The nanobody covered a mostly helical surface of bacterial shikimate kinase, where aromatic and aliphatic side chains surround an exposed aspartate. All structures and changes in binding were computed, and none was checked by experiment.

Target sequence: MKKTIIISPGCGKTTLSKKYKKLIDIDSLLTKNEKIFLKKHFINGNFEKHLEKEYNILKNKIKNLNDELILLTNHPIQAEKYQLKIIGNYKLSRDNLEKILNDRKKGNDFFHNDITLITWYLNKDSIIFNSFSDLDKIIQKYI

Starting nanobody: DVQLQASGGGSVQAGGSLRLSCVASQNISSFFIMGWYRQVPGSQRERVALIAEDIKLYAGSVEGRFTISRDNAKNSIYLQMNNLKPEDSAVYYCRATSRRNYWGQGTQVTVSS

The predicted pose of the binder on its target:
Amino acid sequence: MKKTIIISPGCGKTTLSKKYKKLIDIDSLLTKNEKIFLKKHFINGNFEKHLEKEYNILKNKIKNLNDELILLTNHPIQAEKYQLKIIGNYKLSRDNLEKILNDRKKGNDFFHNDITLITWYLNKDSIIFNSFSDLDKIIQKYI
Amino acid sequence: DVQLQASGGGSVQAGGSLRLSCVASQNISSFFIMGWYRQVPGSQRERVALIAEDIKLYAGSVEGRFTISRDNAKNSIYLQMNNLKPEDSAVYYCRATSRRNYWGQGTQVTVSS
């Protein structure tokens, strides 16, 4: 059974997956064209249809991963969809997330910021961290 | 293309209330995310409230005082603003997201102490 740690977006999953070979960011499994396709359906559809389209793209890619890897996922609904064992659930404090989102304002990126905040809200019952340094220390107990 | 018309701004004493309206030129059920943003001259535009399906999210500075709502039949979203404070003074813009970001022209809110 493949394992997952849930870490809400905007908090450094890509950085962790580059730093630790045992970790793989679920978003890194998508090609550029697949990301564009999913964004189109998310804007024009609903969240459930987006998750269904994502599942159809990723299910075999995730099945083919080495079972020793820990998949970093964005929210509990995503983890449940792929039948992953949740071994941790973390998100950045609301105040620090808002600072990051405000610093990254660009006209084209309001959609990304809104999605990040909605995903953060949907991830309930998580342990709050305040910085990437805190997250890195937490993650070391799983390596 | 989608046009958004914001209205309902005005001047009010601190502690007062205003209700902003935003009417879309097409059926708003096709937008996943709609919301209200505000901007004070010399500052960046900041998020005030979002609505996505049943999810309503607010900036911490307005939580408990502001309520976003959606009426698909009138192609509108609203922002009910209660217990207004001078720091709430800004131009308020509505936003809708589909393939692109659509912005309303803004409505001025001025709160006097």

Residues are numbered sequentially along each chain, without an antibody numbering scheme. The target surface comprised a helix running from F110 to L122 and an adjacent patch around F42, I43 and F47. All substitutions were in the binder, and the starting nanobody served as the first lead.

## Mutant 1

On this prediction, F to H at position 32 (CDR1), I to F at 55 (CDR2) and R to S at 95 (CDR3) would together make binding far weaker. No reliable complex emerged. The original residues had touched target F42, F47 and I115, touched Y121 and L122, and paired with D114, respectively. No single substitution could be blamed, and the lead stood.

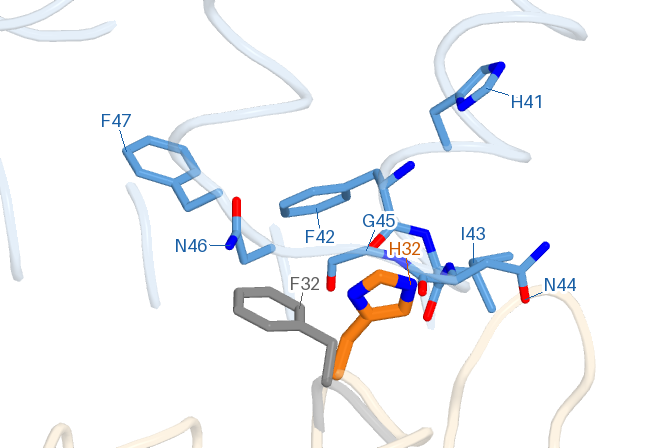
F to H at position 32 near target F42 and F47, overlaid on the earlier pose, with the old side chain gray, the new orange and target residues blue. These views use one predicted model apiece and draw its polar contacts as dashes; only those that persist from model to model count as bonds in the text.

## Mutant 2

With T to P at position 97, the modelled interaction gained strength over the current lead. This CDR3 residue kept target F111 and added I43, suggesting that proline's nonpolar ring suited both. Binder A52 reached I118, although binder I33 left F111 and R95 lost its salt bridge to D114. The proline was carried forward.

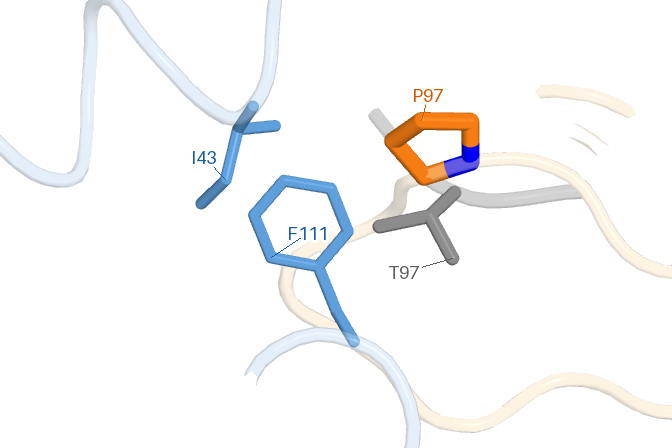
T to P at position 97, with target I43 and F111.

## Mutant 3

With P to V at position 97, the predicted complex seemed more loosely bound. Valine held target F111 but lost I43, and binder I33, A52 and I55 shed hydrophobic contacts with the helix. The returning salt bridge from binder R95 evidently did not compensate, so proline stayed.

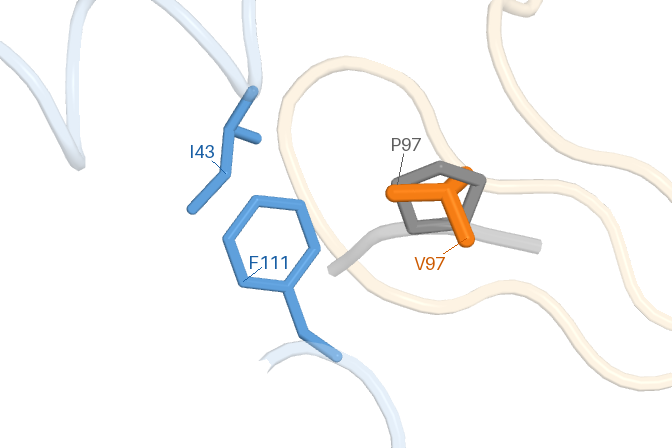
P to V at position 97, with target I43 and F111.

## Mutant 4

One would expect the mutant with I to V at position 33 to bind about as tightly as the current lead. The shorter CDR1 side chain still met target D114 and I115, so the missing methyl group apparently mattered little. It was not adopted.

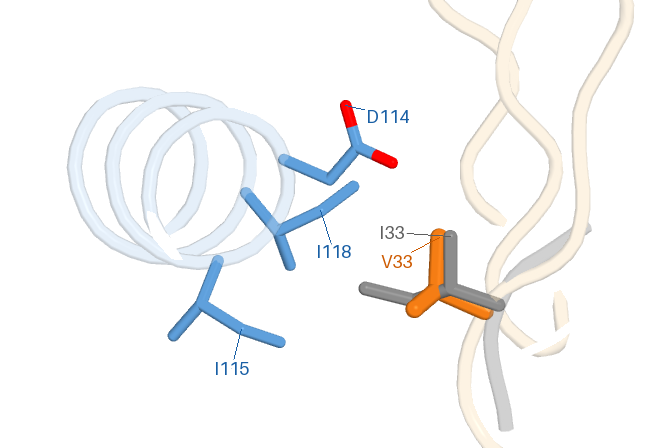
I to V at position 33, with target D114, I115 and I118.

## Mutant 5

L to F at position 50 was predicted to make binding far weaker. The CDR2 leucine had rested against target D114, whereas the mutant could not be placed reliably. A rigid ring may have been too bulky here, and leucine was retained.

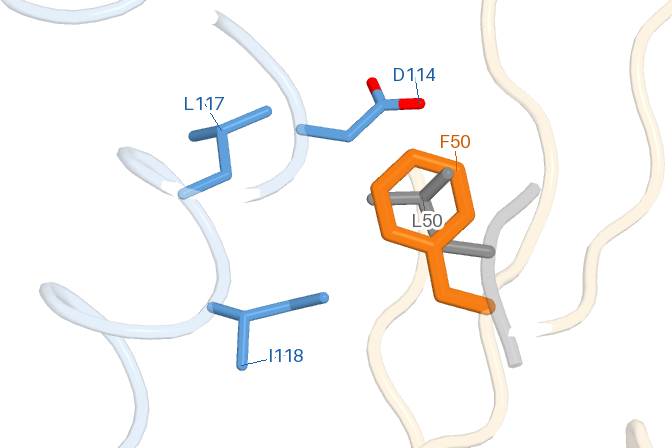
L to F at position 50, with target D114, L117 and I118.

## Mutant 6

With I to L at position 33, the computed interaction roughly kept the strength of the current lead. Leucine added target F111 to the contacts with D114 and I115, but this brought no evident benefit and the lead was unchanged.

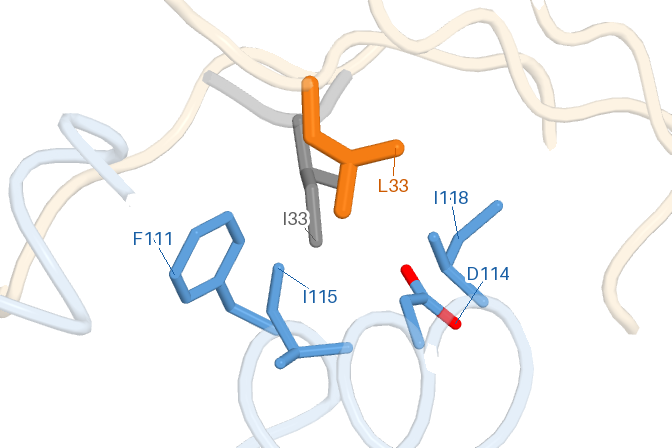
I to L at position 33, with target F111, D114 and I115.

## Mutant 7

With I to Y at position 33, the modelled complex seemed more tightly bound. Tyrosine extended the contacts from target D114 and I115 to F111 and I118, and hydrogen-bonded to D114. A ring tipped with a hydroxyl probably suited a carboxylate set among hydrophobic residues. Binder R45 and R47 also gained contact with target F110, while R47 lost its salt bridge to E98. This mutant became the current lead.

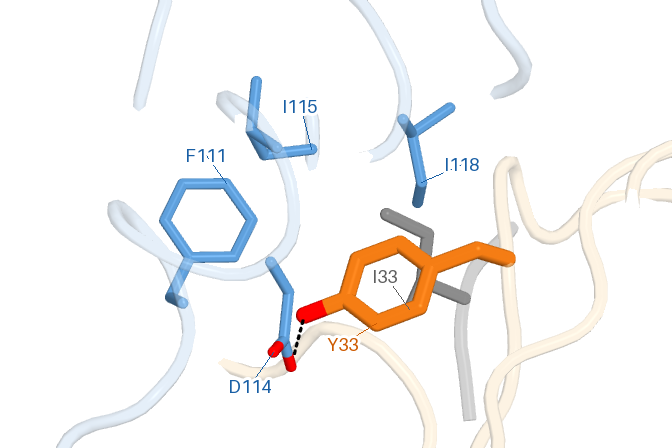
I to Y at position 33, with target F111, D114, I115 and I118.

## Mutant 8

One would expect the mutant with I to L at position 55, L to I at 57 and R to N at 100 to bind more tightly than the current lead. In CDR2, L55 added target I118 to Y121 and L122, while I57 kept L117, I118 and Y121. Position 100, in CDR3, had no stable contact before or after. A closer hydrophobic fit was plausible, but no substitution was isolated. All three were carried forward.

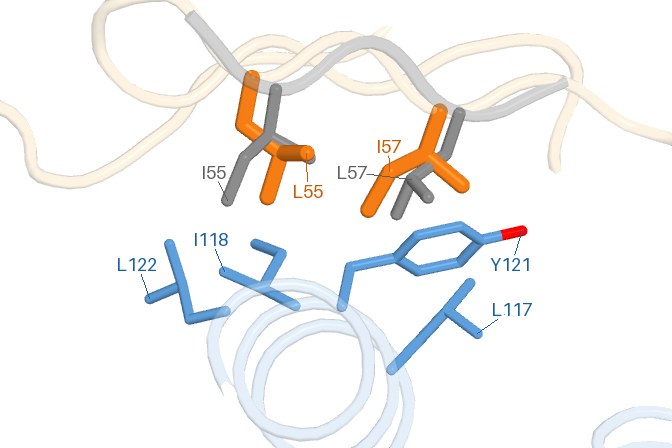
I to L at position 55 and L to I at 57, with target L117, I118, Y121 and L122.

## Mutant 9

On this prediction, L to R at position 50, A to P at 52 and R to S at 99 would make binding far weaker. No dependable binding mode was found. Binder L50 and A52 had both touched target I118, and R99 had touched I43. Crowding near I118 was one possible cause, and the set was dropped.

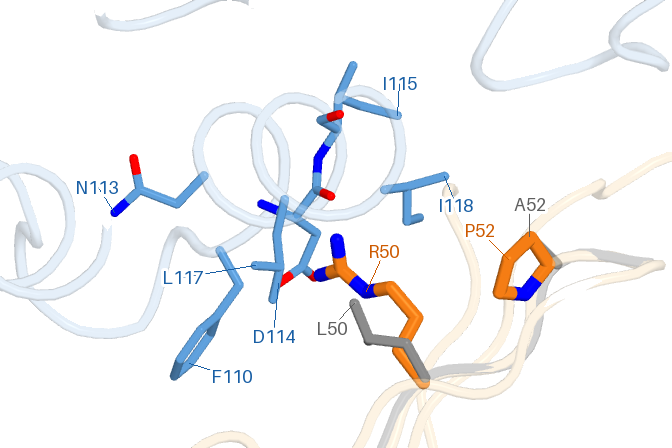
L to R at position 50 and A to P at 52, overlaid on the earlier pose near target D114 and I118.

## Mutant 10

With Y to L at position 33, L to I at 55 and I to L at 57, the predicted interaction lost much strength against the current lead. L33 lacked tyrosine's contact with target F111 and its hydrogen bond to D114, while positions 55 and 57 kept their partners. Binder R45 also lost target K105 and N108. The set, which largely undid the last two gains, was discarded.

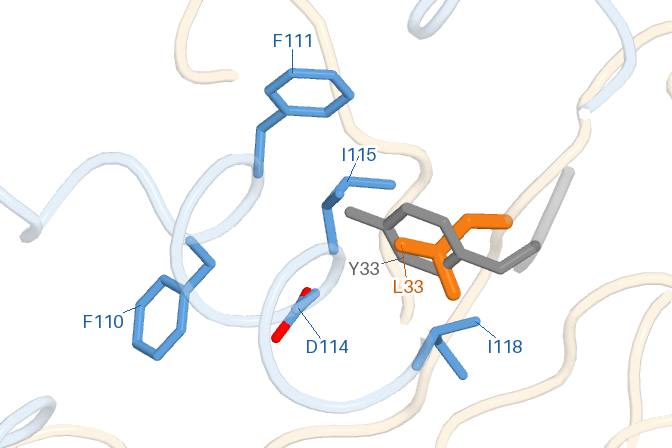
Y to L at position 33, with target F111, D114, I115 and I118.

## Mutant 11

With Y to F at position 33, L to P at 50 and L to Y at 55, the computed complex seemed far more loosely bound, and its geometry was uncertain. Phenylalanine lacks the hydroxyl for bonding to target D114, proline could distort the binder's strand, and tyrosine added bulk beside target Y121. These possibilities could not be separated, and the lead stood.

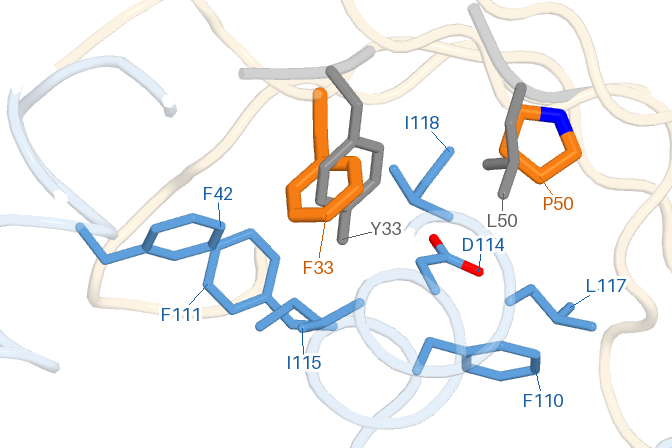
Y to F at position 33 and L to P at 50, with target F111, D114 and I118.

## Mutant 12

One would expect the mutant with S to Y at position 30, L to R at 50 and L to V at 55 to bind far more weakly than the current lead. In CDR1, residue 30 moved its backbone hydrogen bond from target N46 to F47. R50 formed a salt bridge with D114, but both it and V55 lost I118. The charge pair apparently could not offset the other changes, and none was kept.

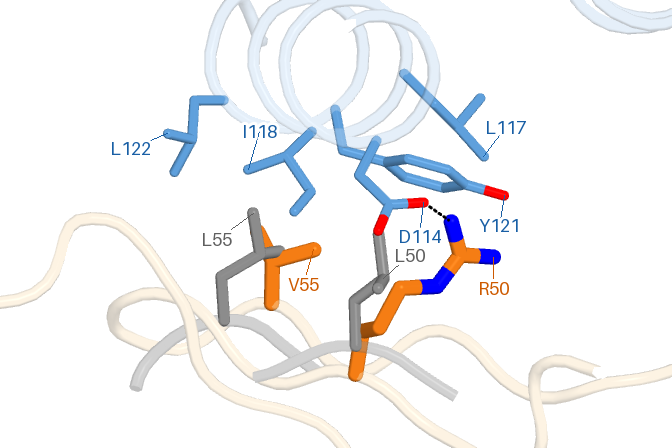
L to R at position 50 and L to V at 55, with target D114, I118, Y121 and L122.

## Mutant 13

R to T at position 99 was predicted to leave binding about the same. Arginine had leaned on target I43, whereas threonine only grazed K40, I43 and N44. This CDR3 contact therefore seemed dispensable, though the lead kept arginine.

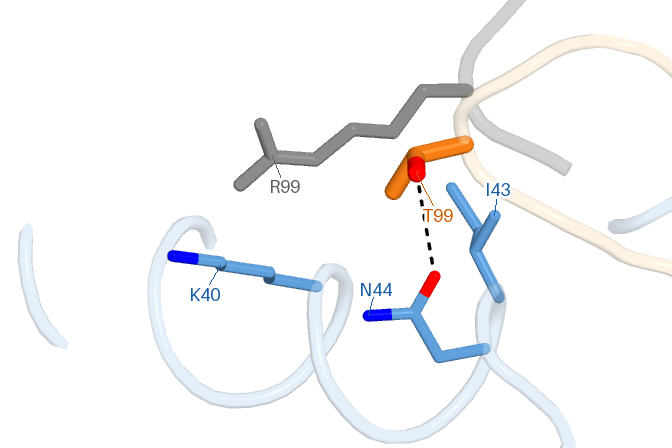
R to T at position 99, with target K40, I43 and N44.

## Mutant 14

With S to A at position 30, Y to L at 33 and S to L at 98, the modelled interaction fell far below the current lead in strength. A30 lost the backbone hydrogen bond to target N46, and L33 retained only I118. L98, where serine had merely brushed I43, reached F42 and F111 and bonded to the N44 backbone. These gains seemingly could not cover the losses, and the mutant was set aside.

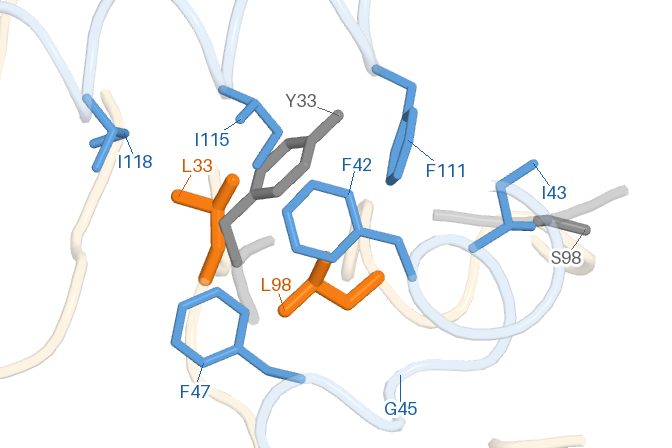
Y to L at position 33 and S to L at 98, with target F42, F111 and I118.

## Mutant 15

With P to D at position 97, S to T at 98 and R to K at 99, the predicted complex seemed about as tightly bound. D97 kept target F111, traded I43 for N46 and hydrogen-bonded to the F47 backbone. T98 made only glancing contact, and K99 exchanged I43 for a backbone bond with N44. Polar bonds may have balanced the lost hydrophobic contact. The lead was unchanged.

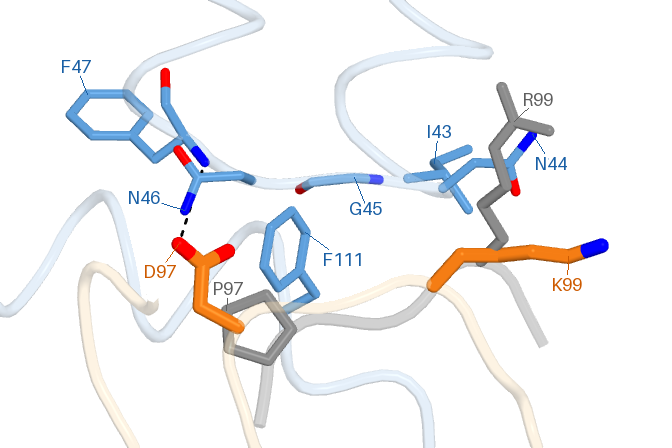
P to D at position 97 and R to K at 99 near target I43, N44, N46 and F47, with the old binder overlaid on the new pose.

## Mutant 16

One would expect the mutant with Y to R at position 33 to bind far more weakly than the current lead. Arginine touched target F111 and I118 but lost I115 and D114, forming no salt bridge despite its charge. A flexible cation seemed a poor replacement for the ring, and tyrosine stayed.

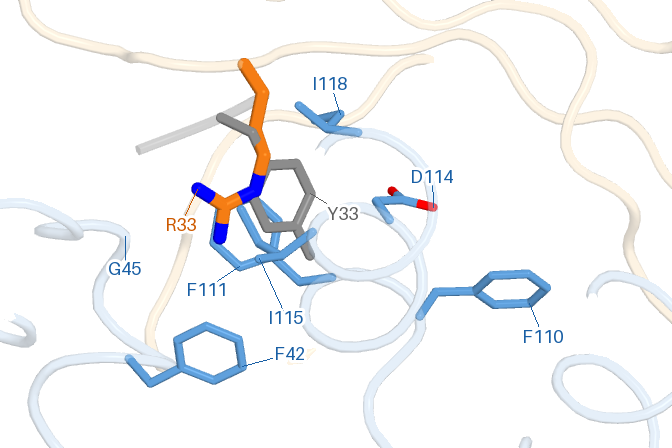
Y to R at position 33, with target F111, D114, I115 and I118.

## Mutant 17

On this prediction, L to E at position 50 would make binding far weaker. Leucine had lain against target D114 and I118, while glutamate yielded no trustworthy complex. Its carboxylate was probably repelled by D114 and ill suited to I118. Leucine was retained.

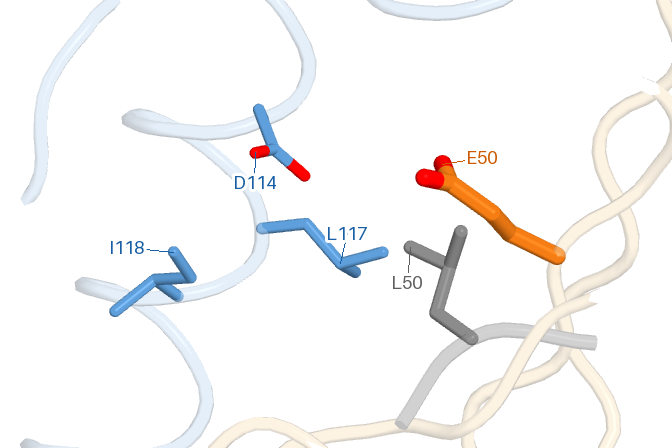
L to E at position 50, with target D114, L117 and I118.

## What the predictions favored

Mutant 8 was the best design overall, carrying Y33, L55, I57, P97 and N100. It was predicted to bind far better than the starting nanobody, with moderate confidence in the modelled interface.

Final sequence: DVQLQASGGGSVQAGGSLRLSCVASQNISSFFYMGWYRQVPGSQRERVALIAEDLKIYAGSVEGRFTISRDNAKNSIYLQMNNLKPEDSAVYYCRAPSRNNYWGQGTQVTVSS

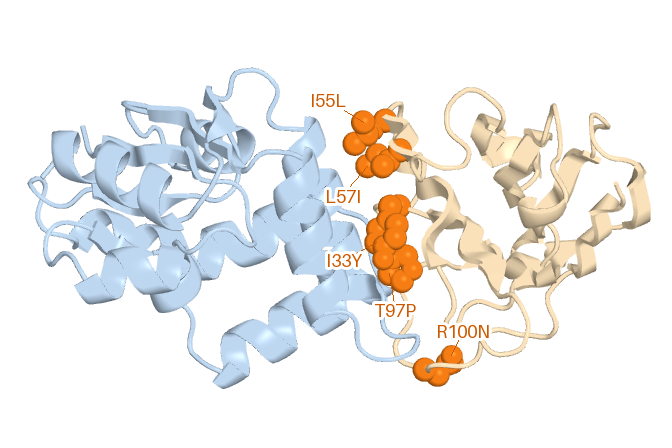
The final complex, with the target pale blue, the binder pale orange and side chains differing from the start as orange spheres.

The predictions favored surrounding target D114 with polar partners while covering its hydrophobic neighbors. Binder Y33 did both, supported by a hydrogen bond from framework Y37 and a salt bridge from R47. Aliphatic L50, L55 and I57, with small A52, covered the stretch from target L117 to L122. Binder F32 lay against target F42 and F47, P97 spanned I43 and F111, and framework Y37, R45 and W103 covered F110.

The predictions argued against replacing binder L50 with an aromatic or charged residue, replacing Y33 with arginine or an aliphatic residue, or placing valine at 97. Position 99 was more tolerant. Additional salt bridges to D114 did not rescue mutants that gave up hydrophobic contact along the helix.